# Mutating an antibody Fv against a bacterial ROK family protein

The target is a bacterial ROK family protein, possibly one domain of it: MPNLGFDIGGTNLRVLRLNDDGSSSALQQQQHPNEPEAIISIVVKLARTLIQETTESITTIGVGCAGHVLPTGVIKSSPNLPNFIDFPLKQILEEEIQTQVLVENDANCSAWAEYQIGAG

The starting Fv, with heavy chain (HC) and light chain (LC) each numbered sequentially: VH: QVQLQESGAGLVKPSETLSLTCGVAGGSESLIIDSWIRQPPGKGLEWIGEIIAGFATNYNPSLKSRVTISVDTSKSQFSLKLSSVTAADTAVYYCARAIGSGSSFGSLAYWGQGTLVTVSS VL: DIQMTQSPSILSASVGDRVTITCRASQSIYFGLAWYQQKPGKAPTLVIYDTSKLHSGVPSRFSGTESGTEFTLTISSLQPDDFATYYCQQSYSLHWTFGQGTKLEIK

In silico complex, binder last:
Amino acid sequence: MPNLGFDIGGTNLRVLRLNDDGSSSALQQQQHPNEPEAIISIVVKLARTLIQETTESITTIGVGCAGHVLPTGVIKSSPNLPNFIDFPLKQILEEEIQTQVLVENDANCSAWAEYQIGAG
Amino acid sequence: QVQLQESGAGLVKPSETLSLTCGVAGGSESLIIDSWIRQPPGKGLEWIGEIIAGFATNYNPSLKSRVTISVDTSKSQFSLKLSSVTAADTAVYYCARAIGSGSSFGSLAYWGQGTLVTVSS
Amino acid sequence: DIQMTQSPSILSASVGDRVTITCRASQSIYFGLAWYQQKPGKAPTLVIYDTSKLHSGVPSRFSGTESGTEFTLTISSLQPDDFATYYCQQSYSLHWTFGQGTKLEIK
């Protein structure tokens, strides 16, 4: 299970950190307009900052992204993020952050989080 | 239209703490990344550090042991403390804010007018 | 840390000239390159962000390009208002760095 998560929606970027006790921290942010370079830069900045400052090891970063996410972590297309076409999101983030990155559709991330945490 | 204004003492004695506040008017509720930058007289720009409001700070490694940047969102202010100052810390100090959504978060679109802080015995 | 080396340190030019200022990064940077203009006694102002994007209100005679680790600010037809010192800046790493500046002065 990732201990650091990002949710890239059409207008918002959210950051979630899962502590060992099941608690979490969230930072809700708005991104507008959708430009891949800007989104990458803030995700990388936040990830590097948290990795640098945490006393706990971050071994995996989870990224939910709106759109059609291929198993390889490539964003095939995204109606809400139209500049994300055949975009190698997983590869770019892993190269820049030097940490394992798991990319999923943000609807799957929401359902997965609710299932893992229980009925909320 | 974001407007920034530095305030604080313009004269600080060696070994004491330099303390500045940046007031911000006209800000939005988007992600806020604020920086302090300094410029010694006749010299170039040096980034001191940044604060991502409600989240984290990043500091210039050469200053990290002496720097604290903090924010008071209820007053729309952020501040700089630089401890153990010497004459080398004499500079014009600027506060600045990065462009919000739709652009790179490392580009400082809004700057204060700057304030000279002199470190003198 | 990533060092940004500007050239030339001083550039003399006339109104109407095409001028270029370069900034070389000590390693590859993939985003976060900006250019600032500073006039004497004033705060810097943002000209270019993300290598080539004009900040709001900046005249179209300004442009930015890159090749490898070298970044270029170009003014296609110099105007009197353009005489100033120019700084590049990277925010790709957690430690932001500025170039040492290029003073553009009237010939």

Nothing here was measured; all structures and effects on binding are model predictions.

1. HC Ala56Asn + LC Tyr92Pro. The alanine grazes target Thr49 and Glu53, while the tyrosine hydrogen-bonds to target Arg48 and Glu96. The pair is predicted to bind far more weakly than the start. No reliable pose emerges; proline may distort CDR-L3, besides removing the tyrosine's contacts.

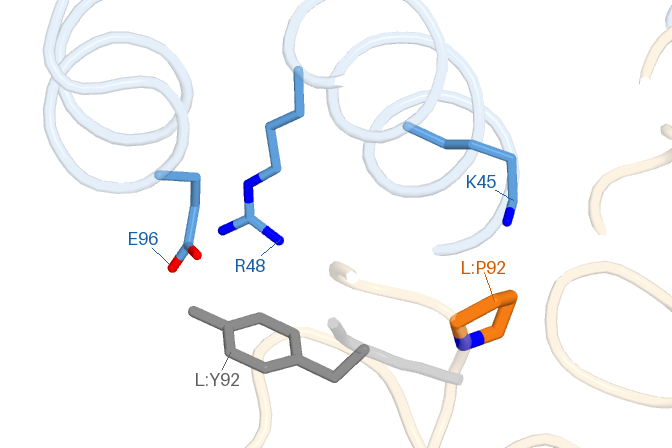
LC Tyr92Pro on the earlier pose (old side chain gray, new orange), with target Lys45, Arg48 and Glu96 in blue. Here and below, any dashes link polar atoms that lie close in one sampled model; some don't hold up in repeat predictions, and the text doesn't count them.

2. HC Gly100Phe + LC Tyr30Arg. The glycine, in CDR-H3, has no stable contact; the tyrosine, in CDR-L1, brushes target Glu96. Computationally, this variant binds better than the start and is carried forward. The phenylalanine rests against target Ser41 and Ile42, and the arginine forms a salt bridge with Glu96. Either could explain the gain.

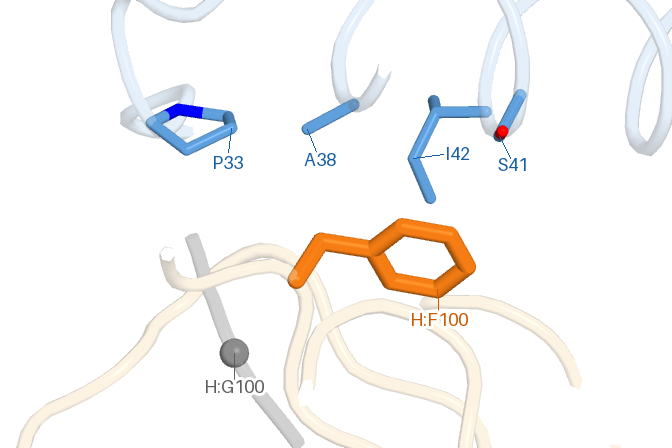
HC Gly100Phe with target Pro33, Ala38, Ser41 and Ile42.

3. HC Ala53Val + LC Arg30Tyr. The alanine, in CDR-H2, contacts target Leu27, and the arginine pairs with target Glu96. This is likely a poorer binder than the best design so far. Valine gains a backbone hydrogen bond to target Gln28, but losing the salt bridge may outweigh it.

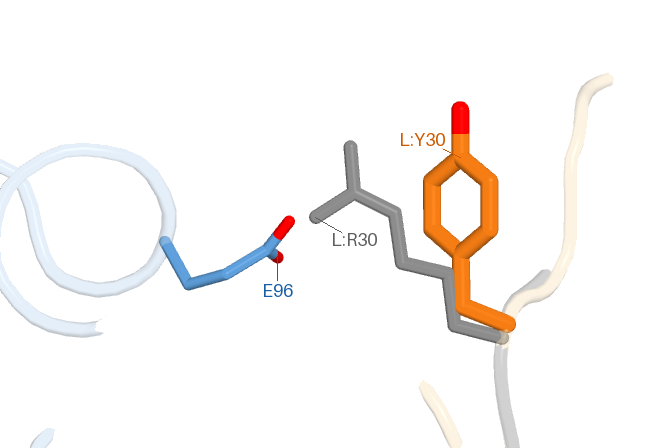
LC Arg30Tyr with target Glu96.

4. HC Glu50Asn + LC Ser93Thr. The glutamate forms a salt bridge with target Lys45; the serine skims Lys45 and Arg48. Binding is predicted to weaken. Asparagine makes no lasting contact and threonine stays peripheral, so the lost charge pair is the likelier cause.

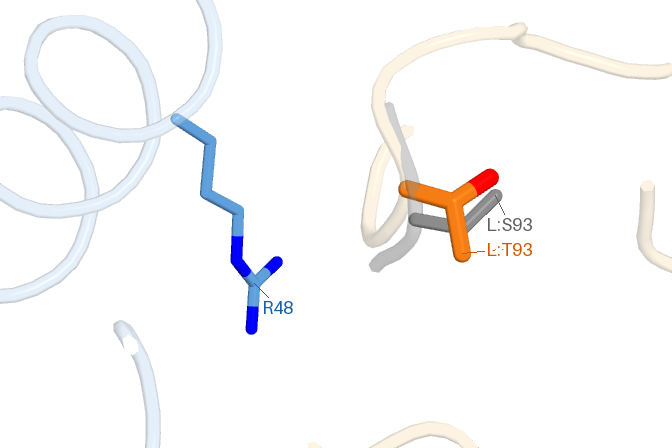
LC Ser93Thr with target Arg48.

5. HC Leu31Ile + LC Tyr92Phe. The leucine, in CDR-H1, lies against target Leu13, Gln30 and Ile42; the tyrosine hydrogen-bonds to target Glu96. Computed binding compares unfavorably with the best design so far. The pose shifts and isoleucine gains contacts, but phenylalanine loses Glu96, suggesting that the hydroxyl matters.

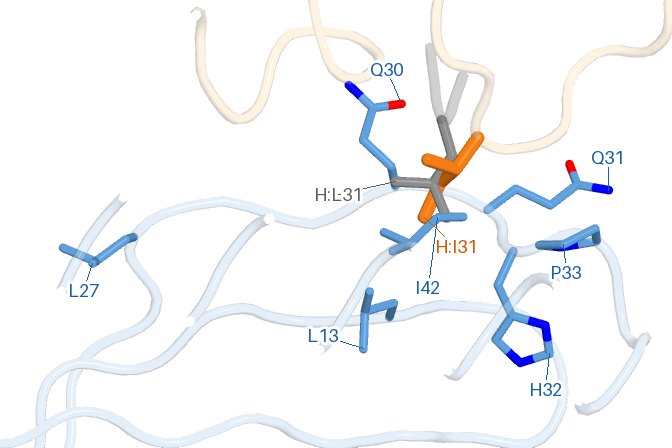
HC Leu31Ile with target Leu13, Gln30, Gln31, His32 and Ile42.

6. HC Leu31Ser + LC Ser93Gln. These replace the same packed leucine and the serine beside target Arg48. The result is expected to be a poorer binder. The new serine only grazes target Gln30 and glutamine finds no steady partner, so lost hydrophobic packing is plausibly responsible.

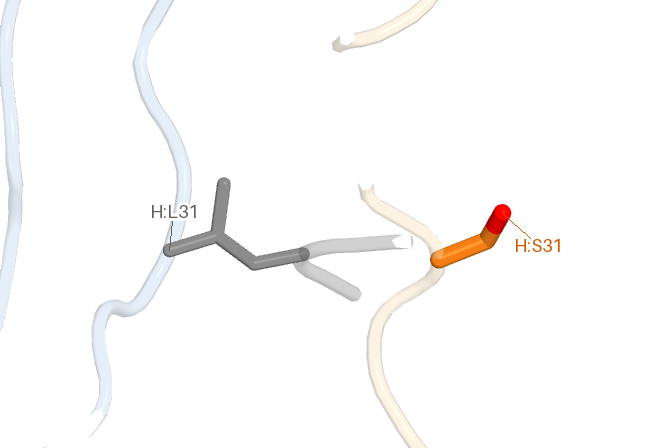
HC Leu31Ser, with no target residue near enough to draw.

7. HC Ala53Gln. The alanine sits against target Leu27. The mutation is predicted to strengthen binding and is kept. Glutamine hardly reaches Leu27, so its own contacts don't explain the gain. The effect may be indirect: LC Arg30 adds a salt bridge with target Glu37 and LC Phe31 meets target Ser41, although several HC contacts disappear.

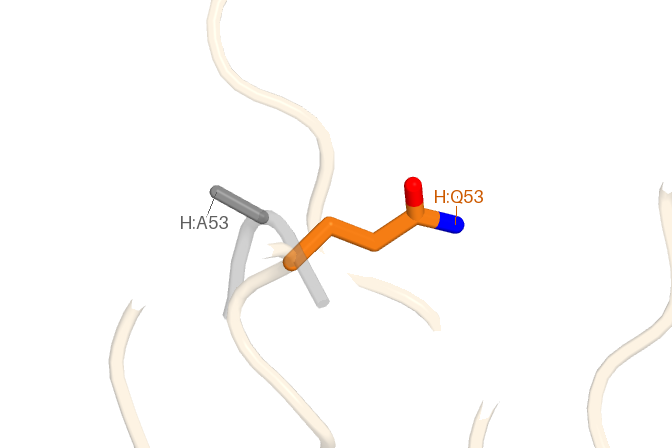
HC Ala53Gln, with no target residue within drawing range.

8. HC Gly102Tyr + LC Tyr92Arg. The glycine, in CDR-H3, has no stable contact; LC Tyr92 hydrogen-bonds to target Arg48 and Glu96. Computationally, the variant falls short of the best design so far. The new tyrosine finds no partner. The arginine pairs with Glu96 but sits near Arg48, where like charges probably repel.

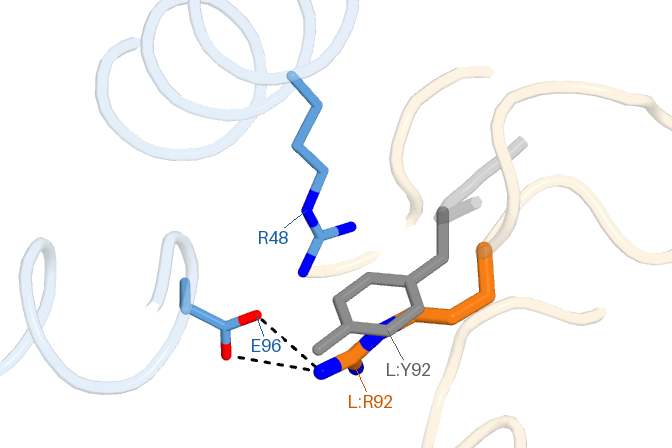
LC Tyr92Arg with target Arg48 and Glu96.

9. HC Phe100Tyr + LC Tyr92Arg. The phenylalanine contacts target Ala38 and Ile42, and LC Tyr92 spans target Arg48 and Glu96. The prediction is a poorer binder. HC Tyr100 keeps only Ile42, the arginine again approaches Arg48, and LC Arg30 loses target Glu37. Either mutation could be responsible.

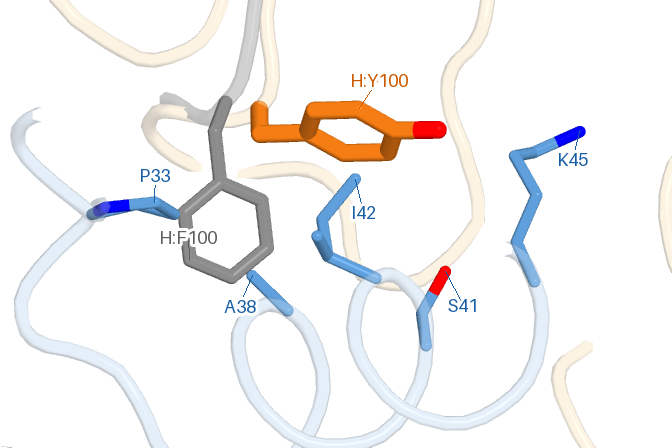
HC Phe100Tyr with target Pro33, Ala38, Ser41, Ile42 and Lys45.

10. HC Phe100Ser + LC Phe31Tyr. The HC ring touches target Ala38 and Ile42, the LC ring target Ser41 and Val44. Predicted binding is about unchanged, and neither mutation is kept. Serine just brushes target Pro33, while tyrosine retains Ser41. The ring at HC 100 seems dispensable, unless the tyrosine compensates.

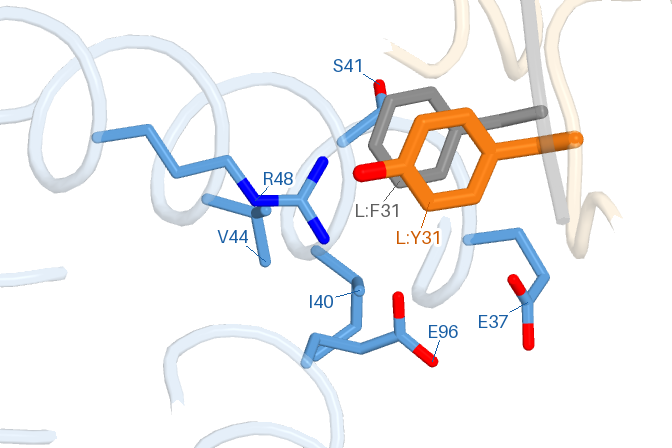
LC Phe31Tyr with target residues including Ser41 and Val44.

11. HC Phe55Tyr + HC Phe100Asn. The first ring, in CDR-H2, sits among target Val15, Leu46 and Leu50; the second contacts target Ala38 and Ile42. Computed binding compares favorably with the best design so far, and both mutations are carried forward. Tyrosine packs against target Leu4, Arg17, Leu27, Leu46 and Thr49, hydrogen-bonding to Arg17 through its backbone and to the Leu46 backbone through its hydroxyl. Asparagine makes a backbone hydrogen bond to target Gln29. A ring with a polar tip plausibly suits this mostly hydrophobic site between strands and helix, though neither mutation is tested alone.

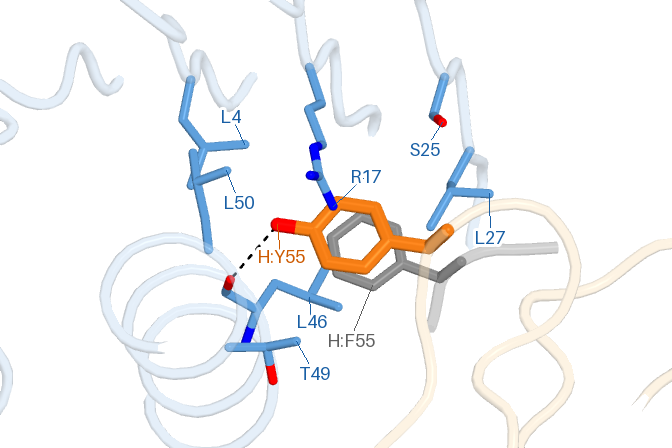
HC Phe55Tyr with target Leu4, Arg17, Leu27, Leu46 and Thr49.

12. LC Tyr92Arg. The tyrosine lies against target Glu96 and hydrogen-bonds to both it and Arg48. This single mutation is expected to give a poorer binder. Arginine keeps the backbone bond to Arg48 and forms a salt bridge with Glu96, apparently too little to offset the lost ring and the neighboring positive charge.

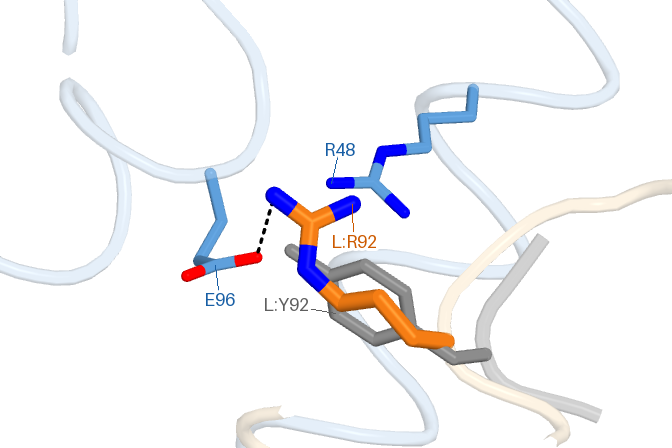
LC Tyr92Arg beside target Arg48 and Glu96.

13. LC Tyr92Thr + LC Ser93Arg. The tyrosine links target Arg48 and Glu96, while the serine only skims Arg48. Binding is predicted to weaken sharply. Threonine keeps just the backbone bond, and arginine reaches Glu96 but also approaches Arg48. Moving the charge along one position seems to recreate the same conflict.

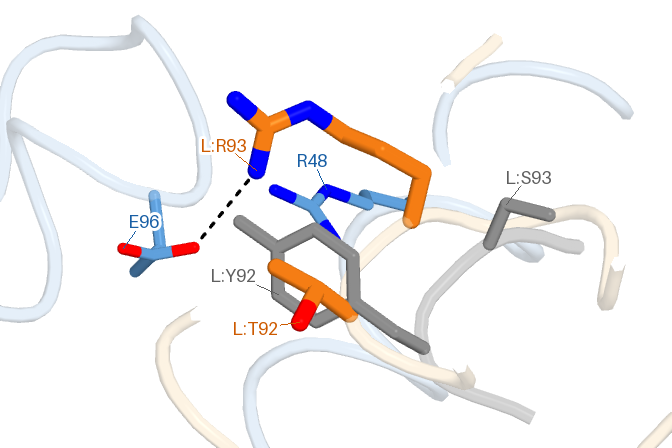
LC Tyr92Thr + LC Ser93Arg with target Arg48 and Glu96.

14. HC Gly102Tyr. The glycine now lightly touches target Ala38. Computationally, this variant binds far worse than the best design so far. There is no dependable pose to explain why; the loop may need glycine's small size or backbone freedom.

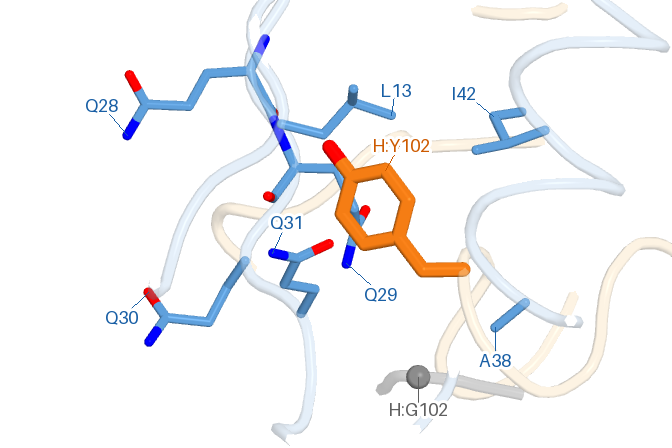
HC Gly102Tyr on the earlier pose, with target Leu13, Gln28 to Gln31, Ala38 and Ile42.

15. HC Tyr55Trp + HC Gly102Tyr. The tyrosine hydrogen-bonds to target Arg17 and Leu46, and the glycine borders target Ala38. The prediction is a much poorer binder. In a shifted pose, tryptophan moves toward target Leu13, Gln28 and Gln30, and HC Tyr102 reaches target Glu37, Ile40, Ile92 and Glu96. HC Ile33 and Ile52 lose contacts, so the added bulk may displace established packing.

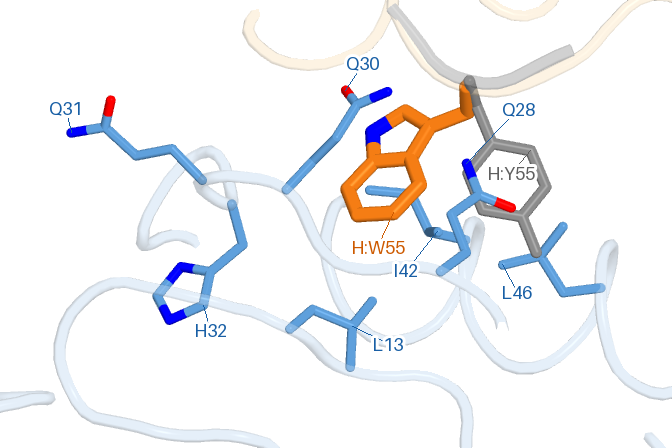
HC Tyr55Trp with target Leu13, Gln28, Gln30, Ile42 and Leu46.

16. HC Asn100Phe + HC Gly102Tyr. The asparagine has a backbone hydrogen bond to target Gln29; the glycine grazes target Ala38. The pair is predicted to weaken binding. Phenylalanine contacts target Ile42, tyrosine scarcely reaches target Pro33, and HC Tyr55 loses its bond to target Arg17. This again fits a preference for glycine at HC 102.

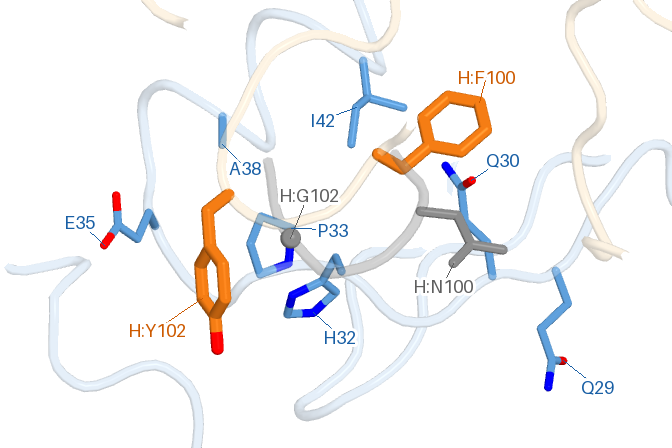
HC Asn100Phe + HC Gly102Tyr with target Gln29, Pro33, Ala38 and Ile42.

17. HC Leu31Arg + LC Arg30Trp. The leucine contacts target Leu27, Gln29 and Ile42; LC Arg30 pairs with target Glu37 and lies along Ile92 and Glu96. Computed binding falls far below the best design so far. The pose shifts, HC Arg31 has no stable partner, and tryptophan rests on target Glu37 and Ile40. Losing both hydrophobic packing and a salt bridge probably explains the drop.

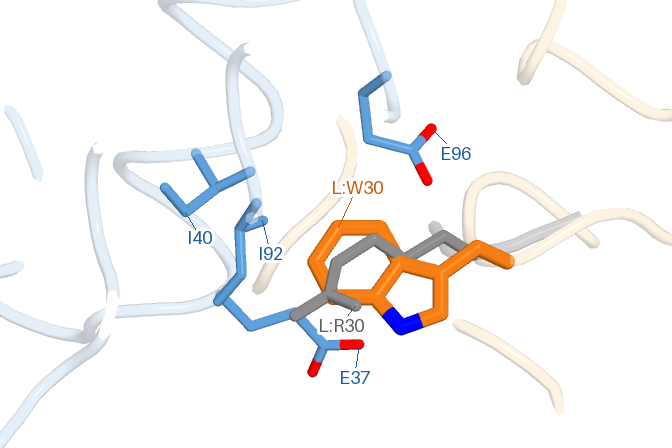
LC Arg30Trp with target Glu37, Ile40, Ile92 and Glu96.

The best design overall is variant 11, carrying HC Ala53Gln + HC Phe55Tyr + HC Gly100Asn + LC Tyr30Arg. It has a confidently modelled interface and is predicted to bind far better than the start.

Its sequence: VH: QVQLQESGAGLVKPSETLSLTCGVAGGSESLIIDSWIRQPPGKGLEWIGEIIQGYATNYNPSLKSRVTISVDTSKSQFSLKLSSVTAADTAVYYCARAINSGSSFGSLAYWGQGTLVTVSS VL: DIQMTQSPSILSASVGDRVTITCRASQSIRFGLAWYQQKPGKAPTLVIYDTSKLHSGVPSRFSGTESGTEFTLTISSLQPDDFATYYCQQSYSLHWTFGQGTKLEIK

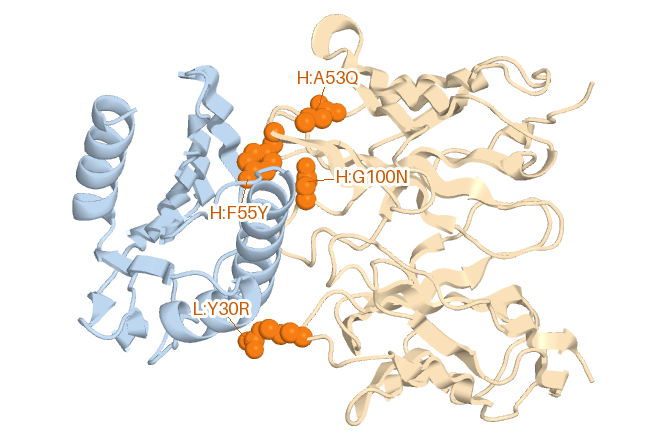
The final complex, with the target pale blue, the binder pale orange and mutated side chains as orange spheres.

The predictions favor hydrophobic packing along the target helix, with matched charges around it. HC Leu31 and Phe105 cover target Ile42, HC Ile33 and Ile52 meet target Lys45, and LC Phe31 covers target Ser41 and Val44. An acid at HC 50 suits target Lys45, and arginine at LC 30 suits target Glu37 and Glu96. Tyrosines that both pack and hydrogen-bond are favored at HC 55 and LC 92. Glutamine is favored at HC 53, perhaps indirectly, and HC 100 appears not to need a ring.

The predictions argue most directly against tyrosine at HC 102 and arginine at LC 92, where target Arg48 adjoins Glu96. On the weaker evidence of paired mutations, they also disfavor arginine at LC 93, tryptophan at HC 55, aromatics at LC 30, and polar or charged side chains at HC 31.